Redesigning a minibinder against an AtuA-like ferredoxin-fold protein

The target is a bacterial AtuA-like ferredoxin-fold domain-containing protein.

Target sequence: MLKIKVTLGEIAYARSGDKGSSSNVGIIFINSQIFDWAVKNLTCDVVGNYFSKIALGGVERYLMENLNAINFILKDSLDGGGSESLLNDAQGKTHAQGLLKMKVTIPKEIISNEV

Starting binder sequence: SERLEAIFDIIEAFAEFQQEIAGERPGPEEAERLVRLFAEKGMKYAKGLPVTREIYEEFLREVAERLLN

Modelled complex:
């Protein structure tokens, strides 16, 4: 099976927000086969390592199968809470863009399939 | 698109809800109250958006399964 290297932004959409001292990154994959791949490959450990300098309390994730989406929680990623720091607010709002730049190797076949 | 924004609004409402319970499983009365509160928030996000009722109802089912089972 041919695999290709892409960024997550080529196969998904993401938006982030602040949740107290944590931030969330919602990511929606363009089809269910890419979502199934993401469940196996975008683990809390993988995303935690990617955000190791930001998610100081670790990473949790919540699967939303009916939406082809994963919600990642980056714990303790906002110093002193989002409402108290303008820098942390900017970082929280850009975490989705950071996630979308992650490069992954994925079967080419599942990218071309439509939902 | 308007559909993607609506889906993200639902995701953020769910995340806000999950952060409020901090991973603890609530008792039956609290779980029922939280499902009602989340449904009201979700209706606000879906109102005036081209999010299909099917997507919204499936999302509410997922929330209920996580809290009541």
């Amino acid at each position: 099976m041919l695999k290709i290297k892409v960024t997550l932004g080529e196969i998904a959409y993401a938006r982030s927000g602040d949740k107290g001292s944590s931030s969330n990154v919602g990511i929606i994959f363009i089809n269910s086969q890419i979502f199934d791949w993401a469940v196996k490959n975008l683990t809390c450990d993988v995303v935690g390592n990617y955000f190791s300098k930001i998610a100081l309390g670790g990473v949790e994730r919540y699967l939303m199968e009916n939406l082809n989406a994963i919600n990642f929680i980056l714990k303790d990623s906002l110093d002193g809470g989002g409402s108290e720091s303008l820098l942390n607010d900017a970082q929280g709002k850009t975490h989705a863009q950071g996630l979308l730049k992650m490069k992954v190797t994925i079967p080419k076949e599942i990218i071309s399939n439509e939902v | 698109s308007e559909r993607l924004e609506a889906i993200f609004d639902i995701i953020e409402a769910f995340a806000e809800f999950q952060q409020e319970i901090a991973g603890e499983r609530p008792g039956p009365e609290e779980a029922e109250r939280l499902v009602r509160l989340f449904a009201e928030k979700g209706m606000k996000y879906a109102k005036g958006l081209p999010v299909t009722r099917e997507i919204y109802e499936e999302f509410l089912r997922e929330v209920a399964e996580r809290l009541l089972n």

All structures and binding effects described here are computed predictions, not experimental measurements.

1. What does R66->K do, given that the binder's R66, on helix 3, only grazes the target's L63? Computed binding stays about level, and the starting design remains the reference, the best design so far. The model cannot place the lysine reliably, but exchanging one long, positive side chain for another at a marginal contact plausibly changes little.

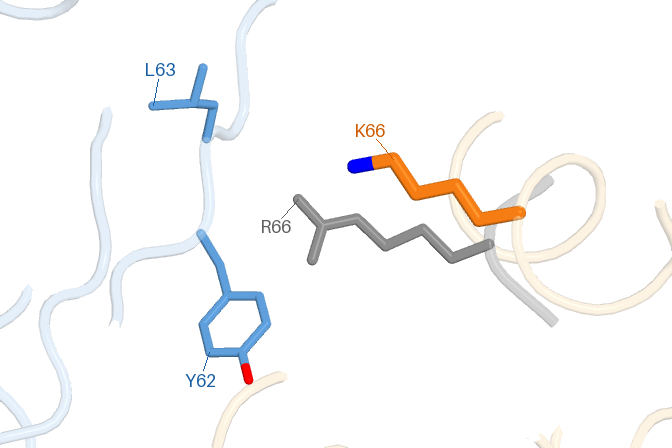
R66->K is shown with the old side chain in gray, the new one in orange, and target residues Y62 and L63 in blue. These views use one predicted model apiece and draw its polar contacts as dashes; the discussion ignores those that don't recur across predictions.

2. The binder's E12, on helix 1, forms a salt bridge with the target's R15. What happens when E12->R reverses its charge? The candidate scores below the reference and is dropped. The new arginine's position is uncertain, but the likely cost is that an attraction to the target's R15 gives way to a possible repulsion.

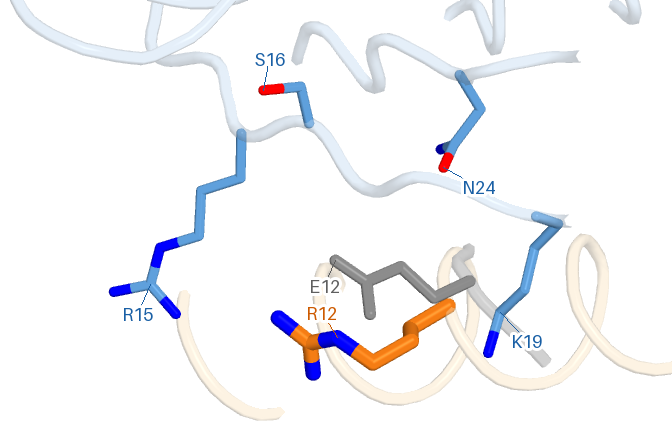
E12->R is shown with target residues R15, S16, K19 and N24.

3. Further along helix 1, the binder's Q19 rests against the target's K19, while its A22 makes no lasting contact. How does Q19->L/A22->R compare? The modelled interaction is essentially unchanged, and neither replacement is kept. The leucine still meets the target's K19, and the arginine lies near the target's K75, another positive charge. Neither appears to add a useful partner, though their separate effects are unknown.

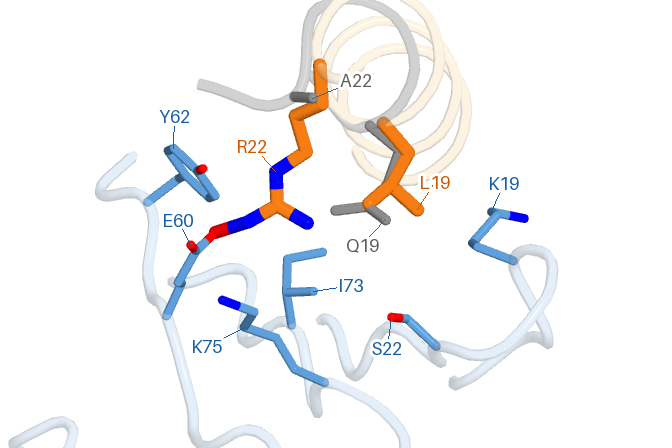
Q19->L/A22->R is shown with target residues including K19, S22 and K75.

4. The ring of the binder's F14, on helix 1, lies against the target's M64. Does F14->I make a difference? It scores about the same as the reference, which stays in place. Isoleucine also reaches the target's M64, suggesting that this contact does not require a ring. Elsewhere, the binder's L4 loses touch with the target's I28, and the binder's F8 loses a backbone hydrogen bond to the target's R15, with no evident net cost.

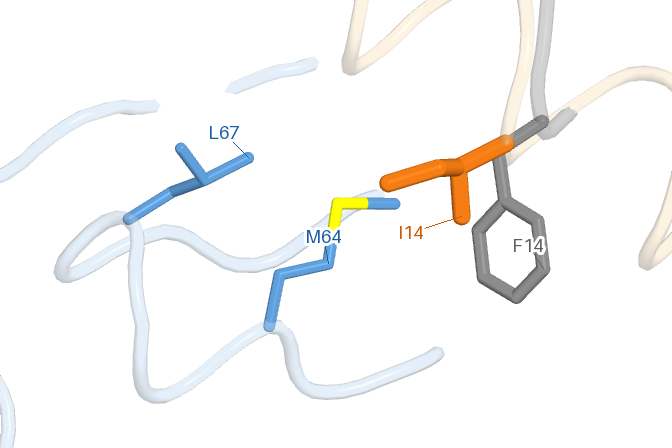
F14->I is shown with target residues M64 and L67.

5. Near the start of helix 1, the binder's L4 sits against the target's Y13 and I28. What comes of L4->M? Computed binding hardly moves, so leucine stays. No dependable placement emerges for the methionine, although its similar bulk and nonpolar character may make it an adequate substitute in this design.

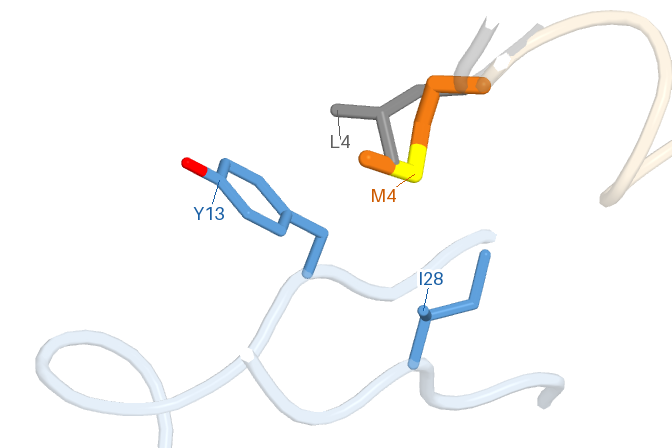
L4->M is shown with target residues Y13 and I28.

6. On helix 1, the binder's D9 forms a salt bridge with the target's R15, and the binder's F14 contacts the target's M64. What if both become neutral amides, through D9->N/F14->Q? The modelled interaction gets much stronger, and this candidate becomes the reference. The new Q14 hydrogen-bonds to the target's N71, while N9 has no steady partner. The binder also shifts: its I10 gains contact with the target's L67, its I11 with the target's G26, and its E12 switches salt bridges from the target's R15 to K19. Its F8 gives up contact with the target's G26 and the backbone hydrogen bond to R15. The new hydrogen bond may favor a better seating of the helix, but the gain cannot be assigned to either replacement alone.

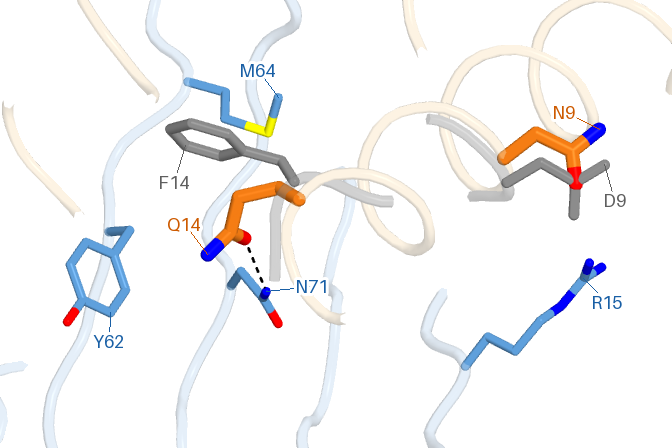
D9->N/F14->Q is shown with target residues R15, Y62, M64 and N71.

7. On helix 3, the binder's F59 now leans on the target's Y62 and M64. The binder's R66 also meets that tyrosine and hydrogen-bonds to the backbone of the target's R61. How does F59->Y/R66->W fare? It scores far below the reference and is discarded. Neither new side chain can be located with confidence. Tryptophan may be unable to reproduce arginine's hydrogen bond, or the added hydroxyl may sit poorly at a nonpolar contact.

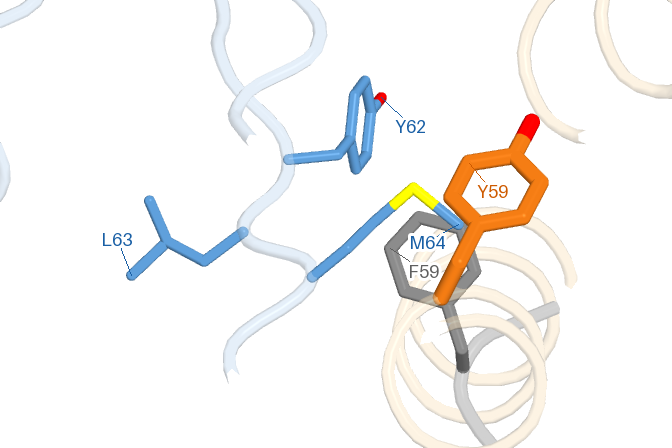
F59->Y is shown with the variant laid onto the earlier design's pose, beside target residues Y62, L63 and M64.

8. What happens when L4->G removes the binder side chain that lies against the target's Y13 and I28? Computed binding goes down sharply, and the reference stands. The model offers no reliable geometry here, but glycine has nothing with which to cover those residues, and its flexibility may also loosen the start of helix 1.

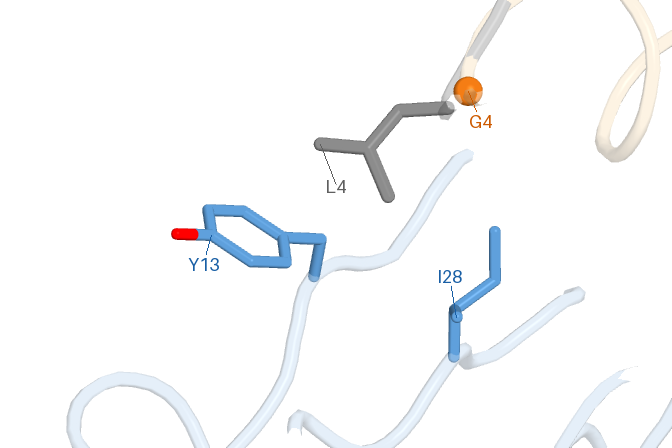
L4->G is shown with target residues Y13 and I28.

9. The binder's L4 touches the target's Y13 and I28 just as it does in the starting design. What does L4->M do now that the binder carries N9 and Q14? This time the modelled interaction gets weaker, so leucine is retained. Methionine keeps the contact with the target's Y13 but misses I28, which may account for the decline. A replacement that is neutral in one design can carry a cost in a close relative.

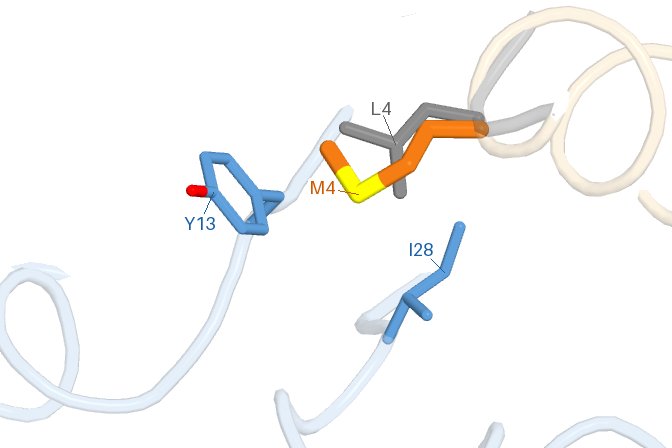
L4->M is shown beside the target's Y13 and I28.

10. The binder's E12 pairs with the target's K19. In a binder loop, P50 rests on the target's L67 and makes a backbone hydrogen bond to the target's N66. Where does E12->Q/P50->I land? Far below the reference, and neither replacement is carried forward. The glutamine only brushes the target's G17 and N24, and the isoleucine finds no stable contact. The binder's I10 and L49 also leave the target's L67, and the binder's A15 leaves the target's K19. Loss of the charge pair, a change in loop shape, or both could be responsible.

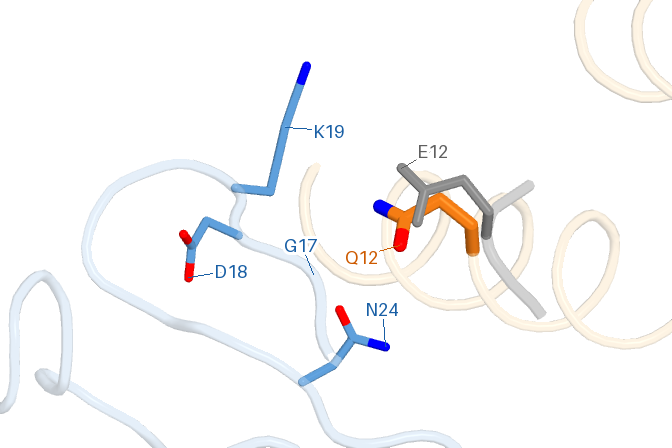
E12->Q is shown with target residues G17, D18, K19 and N24.

11. The binder's Q14 hydrogen-bonds to the target's N71, and the binder's F59 covers the target's Y62 and M64. What is the effect of Q14->L/F59->V? Computed binding falls steeply, and the candidate is set aside. The resulting arrangement is uncertain, so chemistry is the only guide: leucine's side chain cannot form the hydrogen bond, and valine has much less reach than phenylalanine. Either loss could matter.

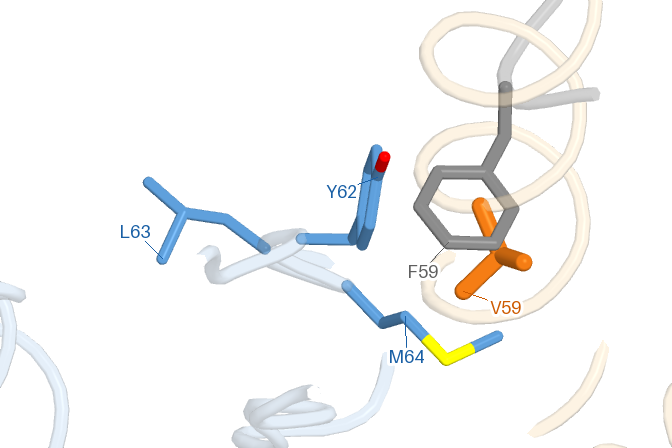
F59->V is shown with the variant overlaid on the earlier design's pose, near target residues Y62, L63 and M64.

12. The binder's own L67, on helix 3, makes only glancing contact with the target's E60 and Y62, while the binder's E12 bridges to the target's K19. How does E12->P/L67->Q turn out? The modelled interaction gets much weaker, leaving the reference unchanged. Neither new residue has a trustworthy position. Proline removes the negative charge and tends to disrupt a helix, making it a natural suspect, though the glutamine may contribute.

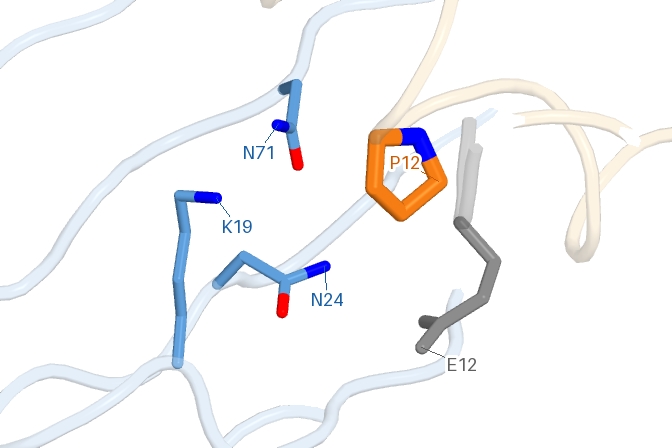
E12->P is shown with target residues K19, N24 and N71.

13. The binder's loop residue V51 touches the target's L67. Does the slightly larger side chain of V51->L change anything? The candidate scores roughly level with the reference and is not adopted. Leucine preserves the contact, while the binder's I55 gains one with the target's N66 and the binder's A15 loses one with the target's N24. This position seems to accept either nonpolar residue.

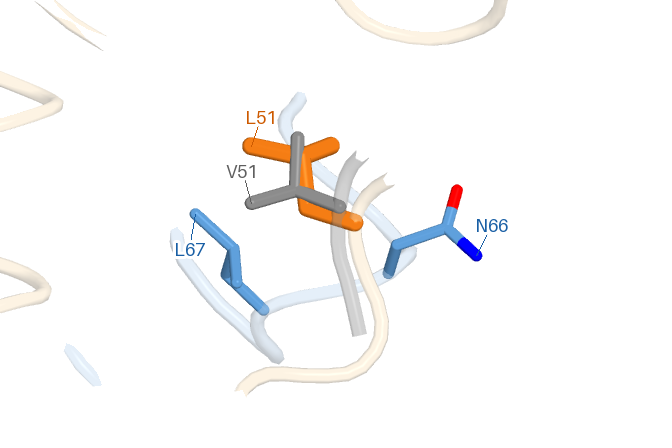
V51->L is shown with target residues N66 and L67.

14. Next door, the binder's P50 lies on the target's L67, with its backbone hydrogen-bonded to the target's N66. What does P50->L do by itself? Computed binding goes down by a large margin, so proline stays. Leucine merely skims the target's N66, and the binder's Q18 loses contact with the target's I73. Proline's ring probably holds the loop in a shape that fits the target, an explanation that also suits the isoleucine in candidate 10.

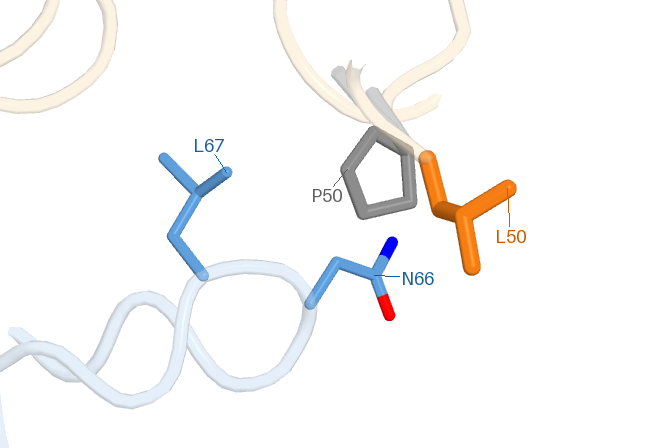
P50->L is shown with target residues N66 and L67.

15. The binder's F8, on helix 1, spreads across the target's strand residues Y13, A14, R15 and I28. How does F8->I compare? It scores far below the reference and is rejected. Isoleucine retains just a faint contact with the target's R15. The binder's L4 also loses the target's I28, and the binder's Q18 loses the target's I73. A broad, flat ring apparently covers this surface in a way that a shorter, branched side chain cannot, although the same exchange is harmless at binder position 14 in candidate 4.

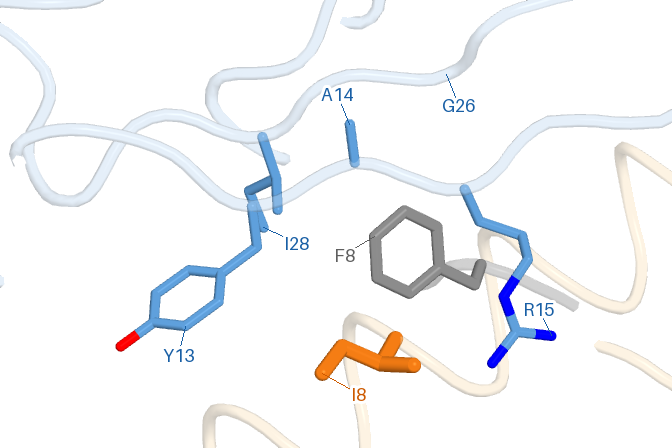
F8->I is shown with target residues Y13, A14, R15, G26 and I28.

16. The binder's L4 contacts the target's Y13 and I28, and the binder's L67 lightly touches the target's E60 and Y62. What follows from L4->M/L67->I? The modelled interaction holds about steady, and the reference keeps both leucines. Methionine here reaches both Y13 and I28 on the target, isoleucine grazes the target's Y62, and the binder's P50 loses its hydrogen bond to the target's N66. Keeping the I28 contact may explain the difference from candidate 9, but the contacts do not show how the second replacement would bring that about.

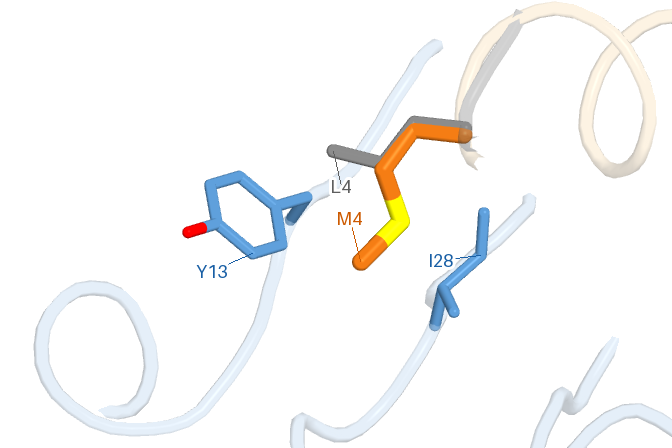
L4->M is shown next to target residues Y13 and I28.

17. The binder's Q18, on helix 1, rests against the target's I73. What happens with an aromatic ring there, in Q18->Y? Computed binding goes up substantially, and the candidate becomes the new reference. Tyrosine keeps the contact with the target's I73 and extends to the target's Y62. Its larger, more rigid surface probably helps by spanning these two strand residues.

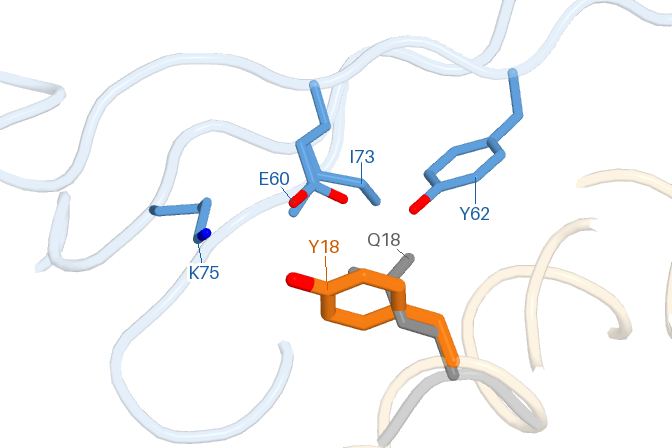
Q18->Y is shown with target residues E60, Y62, I73 and K75.

18. In the middle of helix 1, the binder's I11 meets the target's G26 and N71. What does I11->M bring? The candidate scores above the reference and takes its place. Methionine keeps those contacts, adds the target's I28, M64 and A69, and makes a backbone hydrogen bond with the target's N71. A longer, unbranched chain seems to settle more fully into this largely nonpolar patch. Nearby, the binder's F8 regains the target's G26, and the binder's Q14 meets the target's Y62. The binder's E12 returns from the target's K19 to R15, while the binder's I10 leaves the target's L67.

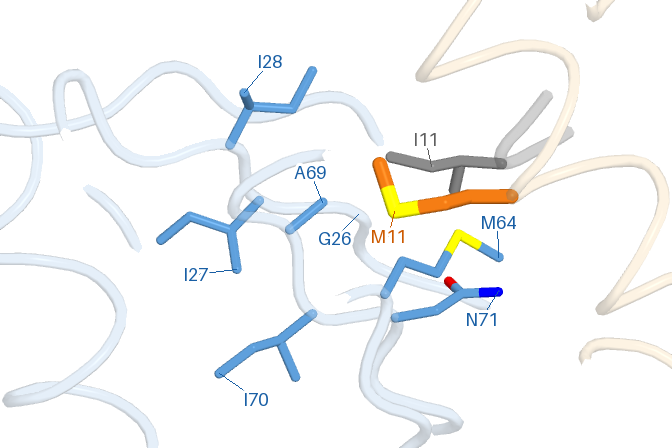
I11->M is shown with target residues including G26, I28, M64, A69 and N71.

The best design overall is candidate 18, which carries D9->N/I11->M/F14->Q/Q18->Y. It scores far above the starting design, and its interface is predicted with confidence.

Final binder sequence: SERLEAIFNIMEAQAEFYQEIAGERPGPEEAERLVRLFAEKGMKYAKGLPVTREIYEEFLREVAERLLN

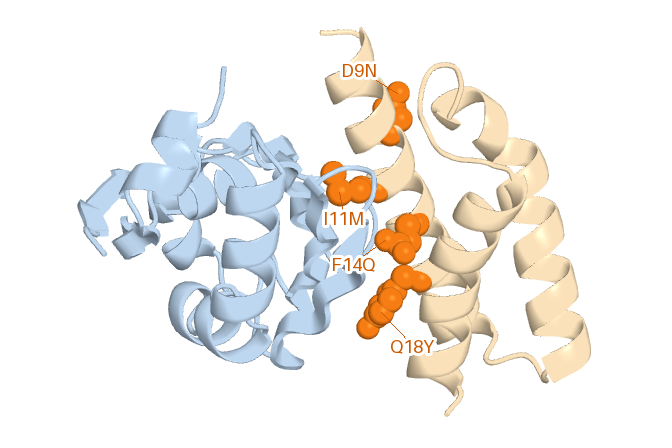
The whole final complex is shown with the target in pale blue, the binder in pale orange, and side chains that differ from the start as orange spheres.

The predictions favor a binder that lays helix 1 across the target's strands, with nonpolar side chains matched to the surface by shape. Leucine at binder position 4 covers the target's Y13 and I28, and methionine there is at best equivalent. Phenylalanine at position 8 spans the patch from the target's Y13 and R15 across to G26 and I28. Methionine at position 11 reaches the target's M64 and A69. Tyrosine at position 18 lies on the target's Y62 and I73 and, in the final model, hydrogen-bonds to the target's E60.

Among polar residues, the predictions favor glutamate at binder position 12, within reach of the target's R15 or K19. They also favor the binder's N9 and Q14, supported as a pair, which in the final model hydrogen-bond to the target's R15 and N71, respectively. In the loop, proline at position 50 and valine or leucine at 51 suit the target's N66 and L67. On helix 3, the binder's F59 and R66 appear worth keeping for their contacts around the target's R61, Y62 and M64, though the evidence for this comes from double replacements.

The changes to avoid, according to the predictions, are stripping the side chain from binder position 4, trading the ring at 8 for a smaller branched residue, reversing the charge at 12, and replacing the proline at 50 with a bulky aliphatic residue. Glutamine or proline at 12 also looks risky, although each is tested only alongside another replacement.